The target is ClpS, the adapter protein that delivers substrates to the ATP-dependent Clp protease. Its site is a mostly helical surface on which methionines and other nonpolar residues lie among glutamates and other polar side chains.

Target sequence: MTERKHDDTGVEEGTGLATKTRPATKKPSLYRVLLLNDDYTPMEFVVEVLARIFRKSPEDAARIMLHVHQNGVGMCGVYTYEVAETKVAQVMDAARRAQHPLQCTMEKE

Starting minibinder, 67 residues: SPARERLERELEFLGLFLRVAKGDPGYEEEFYKIIRQYEKVANKIESEELKQELFDFMKELKEKMAQ

Co-folded model of the target and the binder:
């Protein structure tokens, strides 16, 4: 452990104090999954992806698609690393099978 | 028919976009951009009947947006 370069062994009481316990867990980092706008992917395909892969209602999928169209990028959801990675892979696979250039990425929240 | 089925999906999709865009004034411009893209799609439809149905529906949606 190097948590404190002068700490773990630097501050010490010469008494019979009980040893410290660490907090048991750390919360996992969360990642947002993003879609990027392009001029070639059909908008109905984007809505379909949002509904099927991200489980959005039709209205929410359309709203996210409009946001992506207007702003160039939009957030599809927030997940743990492994789930976000799976979602990105699912979108990329679906887009390429349908021969669309749609791009999906993830970033730490 | 495949062409009719495609048209019906396109009409449903455009109706969905009108509903969402009209409920959020910040998306009015995007609605019209989407309509312009679909006008290009409509021009490529071989069936004059289906082409006219799509154009008529888009005209109706533009009128509703402007209300």
């Amino acid at each position: 452990m190097t948590e404190r370069k002068h700490d773990d062994t630097g501050v010490e009481e010469g008494t019979g104090l009980a040893t410290k316990t660490r907090p048991a867990t750390k919360k996992p980092s969360l990642y947002r999954v993003l879609l990027l706008n392009d001029d070639y992917t059909p908008m109905e395909f984007v809505v379909e992806v949002l509904a099927r892969i991200f489980r959005k209602s039709p209205e929410d999928a359309a709203r996210i698609m409009l946001h992506v169209h207007q702003n160039g990028v939009g957030m599809c959801g927030v997940y743990t690393y492994e789930v976000a990675e799976t979602k990105v892979a699912q979108v990329m696979d679906a887009a390429r099978r349908a021969q669309h250039p749609l791009q999906c990425t993830m970033e730490k929240e | 028919s495949p062409a009719r089925e495609r048209l019906e999906r396109e009409l449903e999709f455009l109706g969905l976009f009108l509903r969402v865009a009209k409920g959020d004034p910040g998306y009015e411009e995007e609605f019209y951009k989407i309509i312009r893209q679909y006008e290009k799609v409509a021009n490529k439809i071989e069936s004059e009947e289906l082409k006219q149905e799509l154009f008529d529906f888009m005209k109706e949606l533009k009128e509703k947006m402007a209300q």

All structures and outcomes described here come from computation, and none from experiment. At the start, binder helix 1 lies against target E44, V47 and the stretch from P58 to L66. The following loop reaches target L66, H67 and Q70, and helix 2 meets target M43, E44, H69 and Q70. Each design is made from, and compared with, the best sequence so far, called the template.

Design 1 carries E30→V in helix 2, and the model indicates impaired binding. In the template, binder E30 hydrogen bonds to target H69 and rests against H69 and Q70. Valine is shorter and has no polar group, which may account for the loss, although the variant cannot be placed reliably on the target.

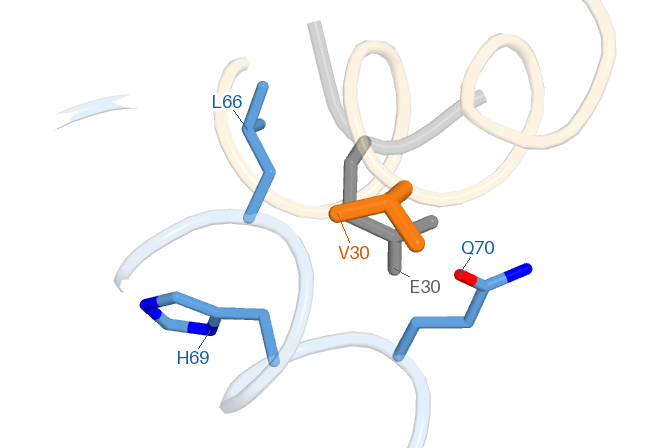
Binder E30→V, with the old side chain in gray, the new one in orange, and target L66, H69 and Q70 in blue. In every panel, a dashed line is a polar contact in that particular model; the text goes by what most predictions agree on, which may be fewer bonds.

Versus the template, design 2, R19→I in helix 1, is predicted to bind worse. The arginine forms a salt bridge with target E59, which isoleucine only grazes. New packing of binder I34 on target L66 and binder Q37 on target M43 apparently does not make up for the missing charge pair.

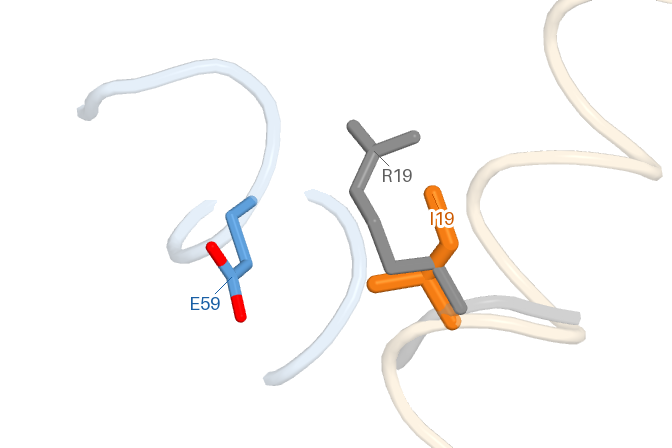
Binder R19→I beside target E59.

According to the prediction, F17→Y in helix 1 makes design 3 far worse at holding the target. The phenylalanine lies against target A62 and M65, while the tyrosine variant has no dependable pose. A plausible reading is that this nonpolar patch has little room for an added hydroxyl and no good partner for it.

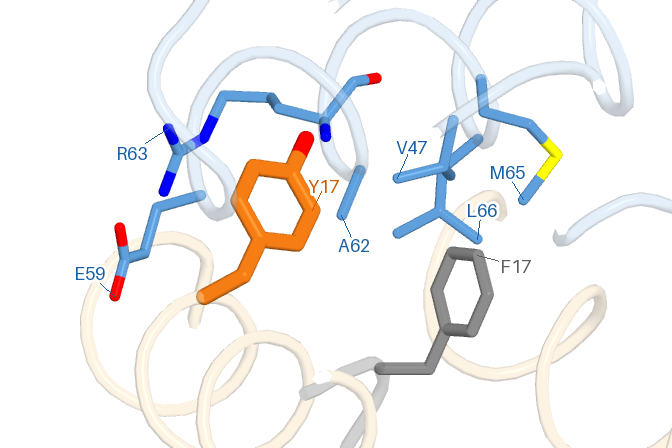
Binder F17→Y, laid onto the earlier design's pose, near target A62, M65 and L66.

The computed outcome of E10→I in helix 1, design 4, is a gain in binding. The glutamate holds a negative charge close to target E44, whereas isoleucine packs against that residue, so the gain probably reflects relief of repulsion along with the new contact. Binder F13 also reaches target M65, while binder F17 leaves target A62 and M65 and binder V20 leaves target L66. This design becomes the template.

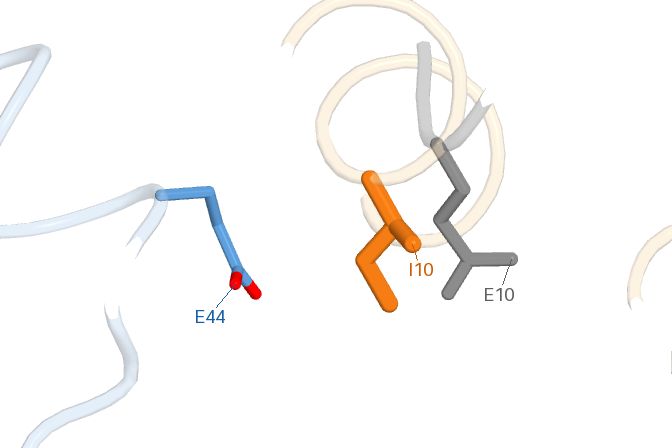
Binder E10→I beside target E44.

For design 5, R6→I in helix 1, the model indicates severely impaired binding. In the new template, binder R6 forms a salt bridge with target E44, but isoleucine finds no lasting contact. Binder L16 and V20 also lose target A62 and E59, respectively, although V20 regains target L66. The positive charge at position 6 seems to help secure this end of the helix.

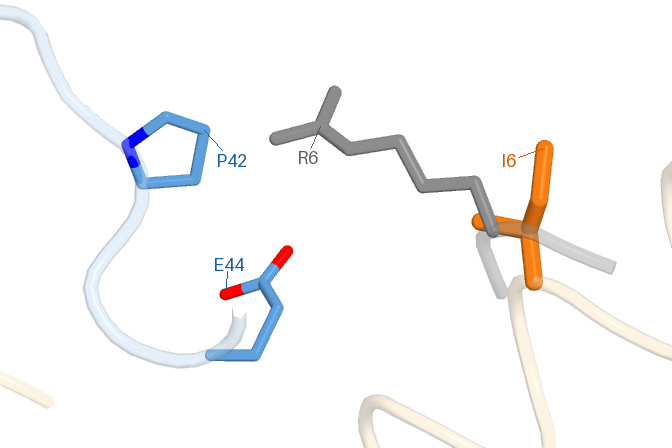
Binder R6→I with target P42 and E44.

Relative to the template, design 6, I34→F in helix 2, is expected to bind worse. Isoleucine touches target M43, and phenylalanine extends this contact to target M65, L66 and H69. The contacts alone do not explain the decline, though the larger ring may crowd the interface.

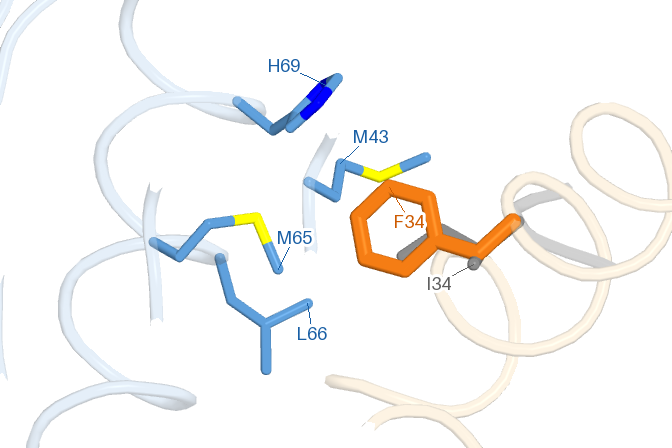
Binder I34→F among target M43, M65, L66 and H69.

By the prediction, L16→W in helix 1 leaves design 7 much less able to hold the target. Leucine fits against target P58, E59 and A62, and with tryptophan the binder's placement becomes uncertain. The rigid indole is perhaps too large to sit where these helices meet.

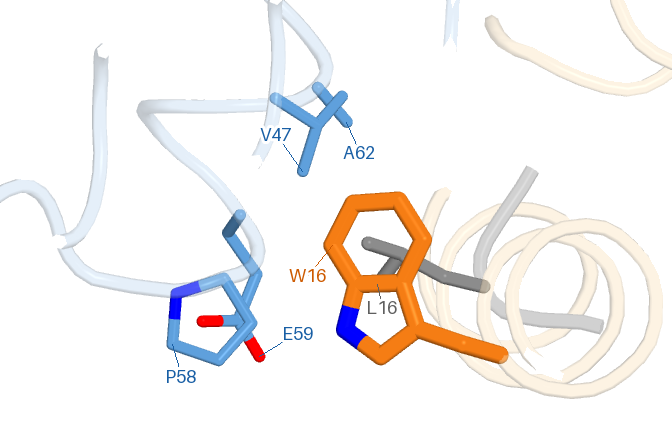
Binder L16→W with target V47, P58, E59 and A62.

The modelled outcome of Y27→I in the binder loop, design 8, is a large gain in binding. Tyrosine in the current template contacts only target L66, and isoleucine does the same. Nearby, the packing of binder E30 shifts from target Q70 to L66. A compact aliphatic side chain may let the loop settle better beside the leucine, but such modest contact changes do not fully explain the size of the gain. The template now carries E10→I/Y27→I.

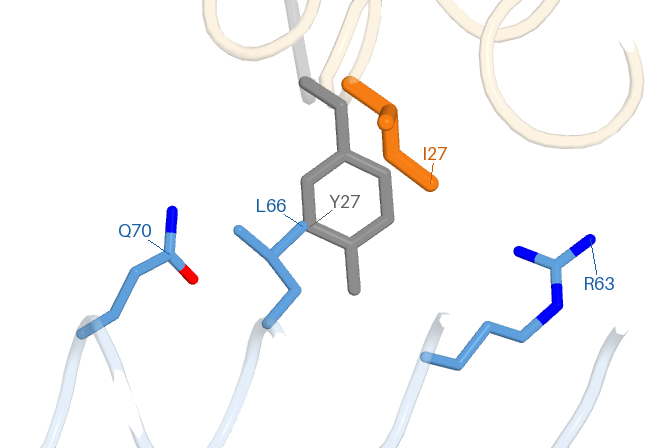
Binder Y27→I near target R63, L66 and Q70.

For V20→D in helix 1, design 9, the model reports greatly weakened binding. Valine lies against target E59 and R63, and no trustworthy arrangement emerges for the aspartate variant. Although aspartate could in principle pair with R63, it removes nonpolar surface and would bring a negative charge near E59, which probably costs more.

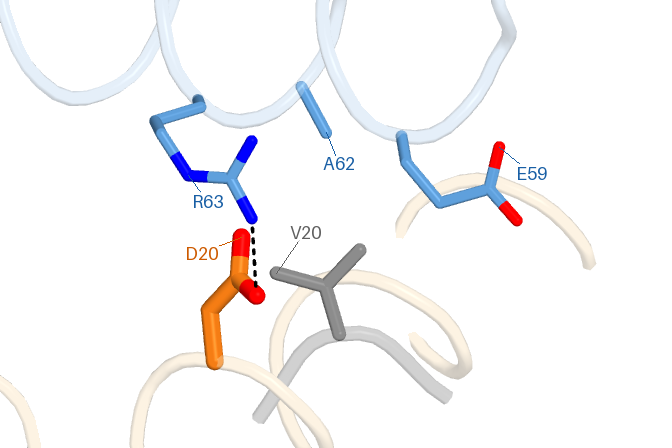
Binder V20→D with target E59, A62 and R63.

Compared with the template, design 10, Y38→K in helix 2, is predicted to bind less well. Tyrosine both packs against target E44 and hydrogen bonds to it. Lysine makes a salt bridge with E44, but the existing bridge from binder R6 disappears. The substitution thus appears to trade one charge pair for another while giving up the ring's packing.

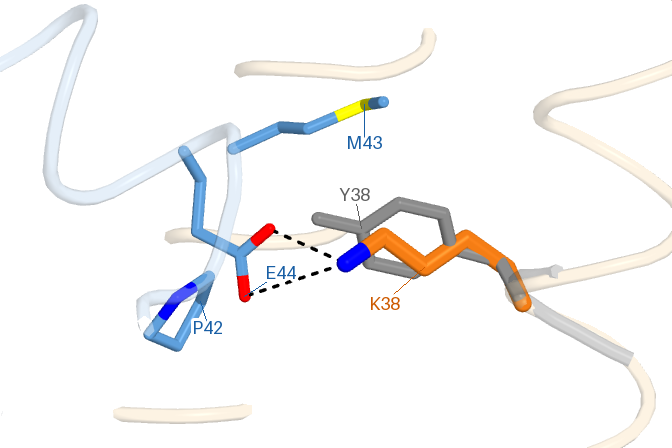
Binder Y38→K beside target P42, M43 and E44.

According to the calculation, E30→T in helix 2 makes design 11 far worse at holding the target. In this template the glutamate touches target L66 and hydrogen bonds to target Q70. Threonine keeps a bond to Q70 but loses L66, and binder Y38 no longer packs against target E44. Taken with the valine variant, this suggests that position 30 needs reach and is poorly served by short, β-branched side chains, even polar ones.

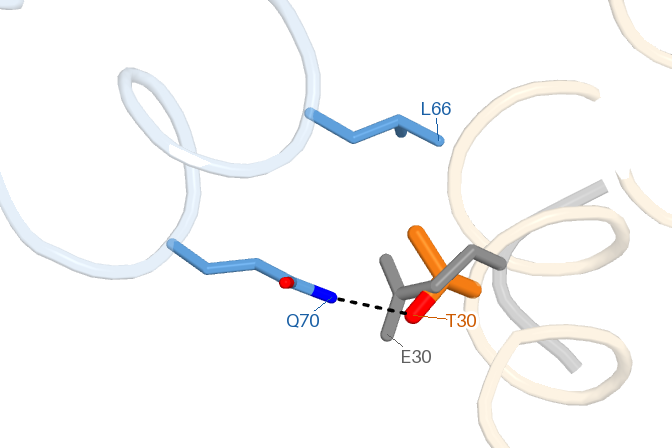
Binder E30→T with target L66 and Q70.

The predicted outcome of R6→H in helix 1, design 12, is a large loss of binding. Arginine here rests on target P42 as well as pairing with target E44, whereas histidine offers only a hydrogen bond to E44. Binder I10 also loses its contact with E44, while binder E30 regains packing on target Q70. Like isoleucine, the mostly neutral histidine lacks the length and charge that seem to matter here.

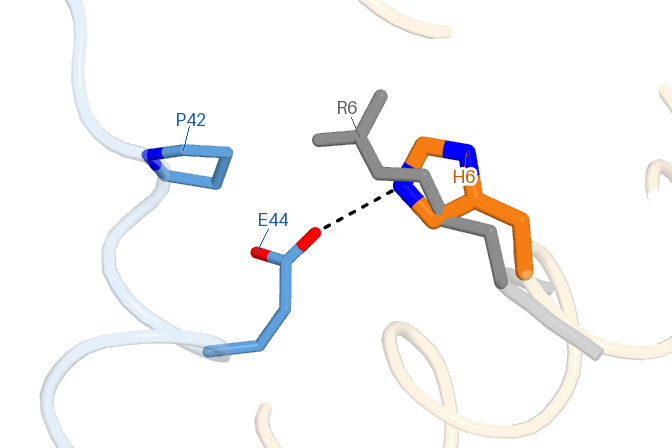
Binder R6→H with target P42 and E44.

Design 13 carries E12→R in helix 1, for which the model indicates reduced binding. Neither side chain makes a persistent contact with the target, and the only change elsewhere is added packing of binder E30 on target Q70. The contacts leave this result unexplained.

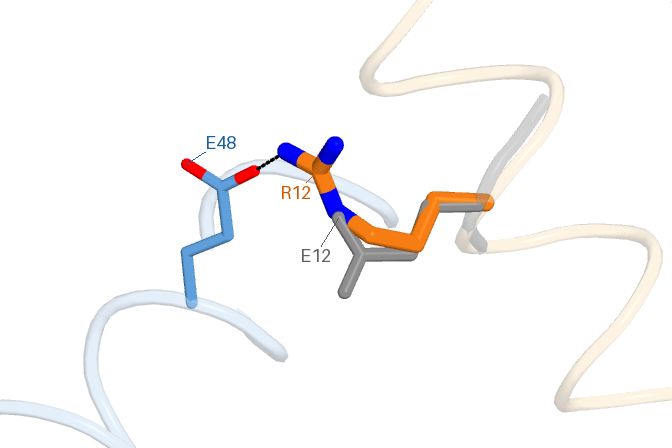
Binder E12→R and target E48.

Against the template, design 14, F13→H in helix 1, is computed to bind worse. Phenylalanine sits among target M43, E44, V47 and M65. Histidine keeps E44 and V47 and adds target E48, but loses the methionines. Binder F17 shifts from target L66 to M43, V47 and A62, binder I10 parts from target E44, and binder E30 loses its hydrogen bond to target Q70. The smaller, polar ring is probably a poor match for this hydrophobic patch.

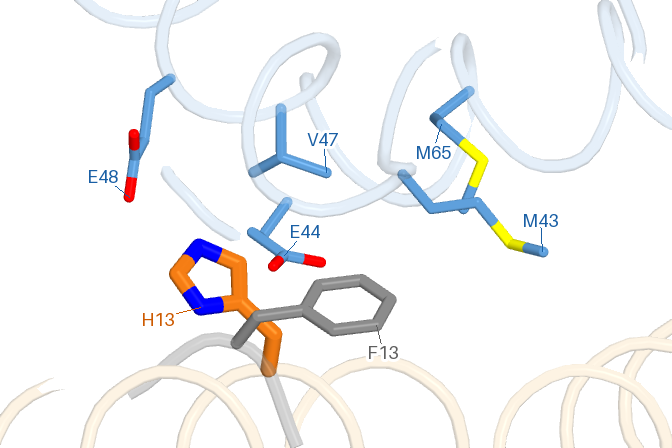
Binder F13→H among target M43, E44, V47, E48 and M65.

According to the prediction, F17→A in helix 1 makes design 15 better at holding the target. The phenylalanine in this template leans on target L66, whereas alanine only brushes target A62 and L66. Binder F13 now reaches A62, binder R9 packs against target E44, and the backbone of binder G26 hydrogen bonds to target Q70. In exchange, target E59 loses its salt bridge with binder R19 and its contact with binder V20, and binder E30 leaves L66. Removing bulk may let the binder seat better, which would also fit the poor result with tyrosine. The substitution joins the template.

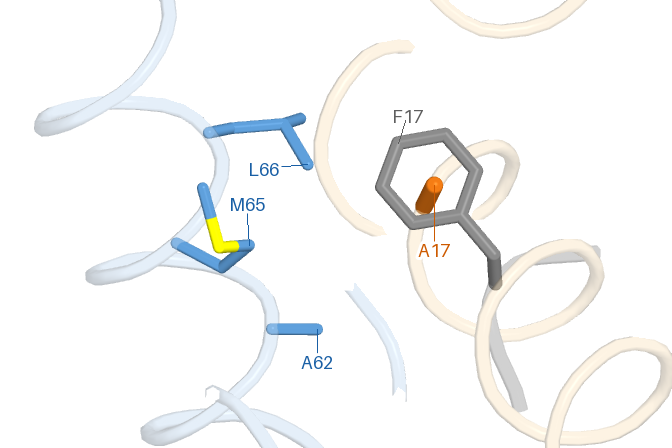
Binder F17→A near target A62, M65 and L66.

The expected outcome of F13→I in helix 1, design 16, is a loss of binding. Phenylalanine now spans target M43, V47, A62, M65 and L66, while isoleucine reaches only target M43, E44 and V47. Binder R9 loses its packing on target E44 and its salt bridge with target E48, and binder I34 loses target L66. New contacts from binder L14, I27 and K33 to target M43, L66 and H69, respectively, do not compensate. Together with the histidine variant, this suggests that position 13 needs both size and nonpolar character.

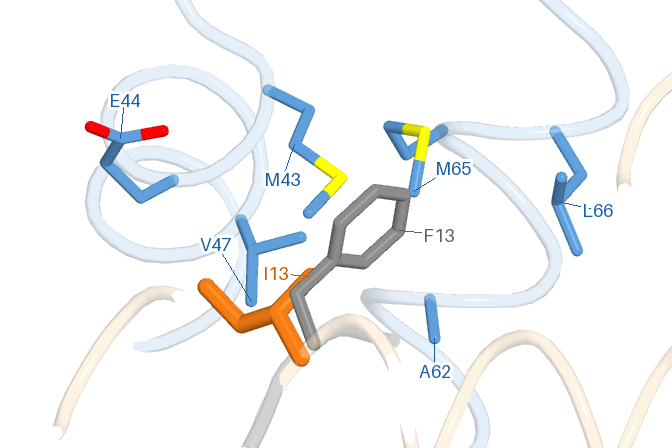
Binder F13→I among target M43, V47, A62, M65 and L66.

The best overall is design 15, which carries E10→I/F17→A/Y27→I. It is predicted to bind far better than the starting sequence, and its interface is modelled with confidence.

Final sequence: SPARERLERILEFLGLALRVAKGDPGIEEEFYKIIRQYEKVANKIESEELKQELFDFMKELKEKMAQ

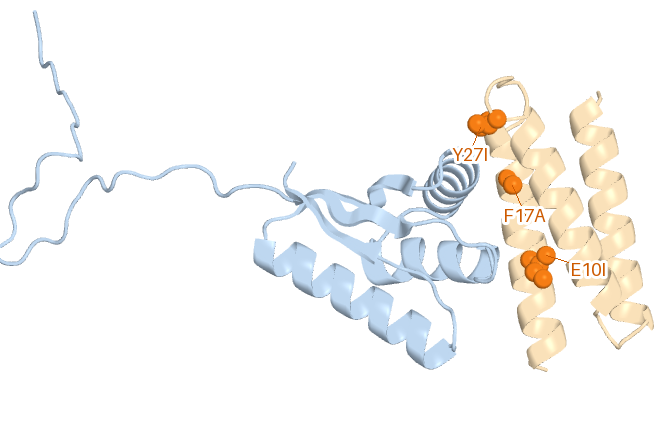
The whole final complex, with the target in pale blue, the binder in pale orange, and the side chains of E10→I/F17→A/Y27→I as orange spheres.

The predictions favor a binder that centers a large nonpolar ring, F13, on the patch formed by target M43, V47, A62, M65 and L66. Around it they favor moderate aliphatic side chains: binder L16 against target P58, binder V20 against target R63, and binder I34 against target M43, L66 and H69. Alanine is preferred at binder position 17 and isoleucine at loop position 27, although neither is a main contact in the final complex.

At the acidic edge, target E44 and E48, the favored arrangement has long, positive side chains at binder R6 and R9, a nonpolar residue at position 10, and Y38 for packing and hydrogen bonds. At the polar edge, target H69 and Q70, it has hydrogen bonds from the long side chains of binder E30 and Q37 and from the backbone of G26. The roles of binder R9, G26 and Q37 rest on modelled contacts alone, since no design varies them. The predictions disfavor negative charge at binder positions 10 and 20, bulky rings at 16, 17 and 34, and shorter side chains at 6, 13 and 30, as well as arginine at 12, isoleucine at 19 and lysine at 38.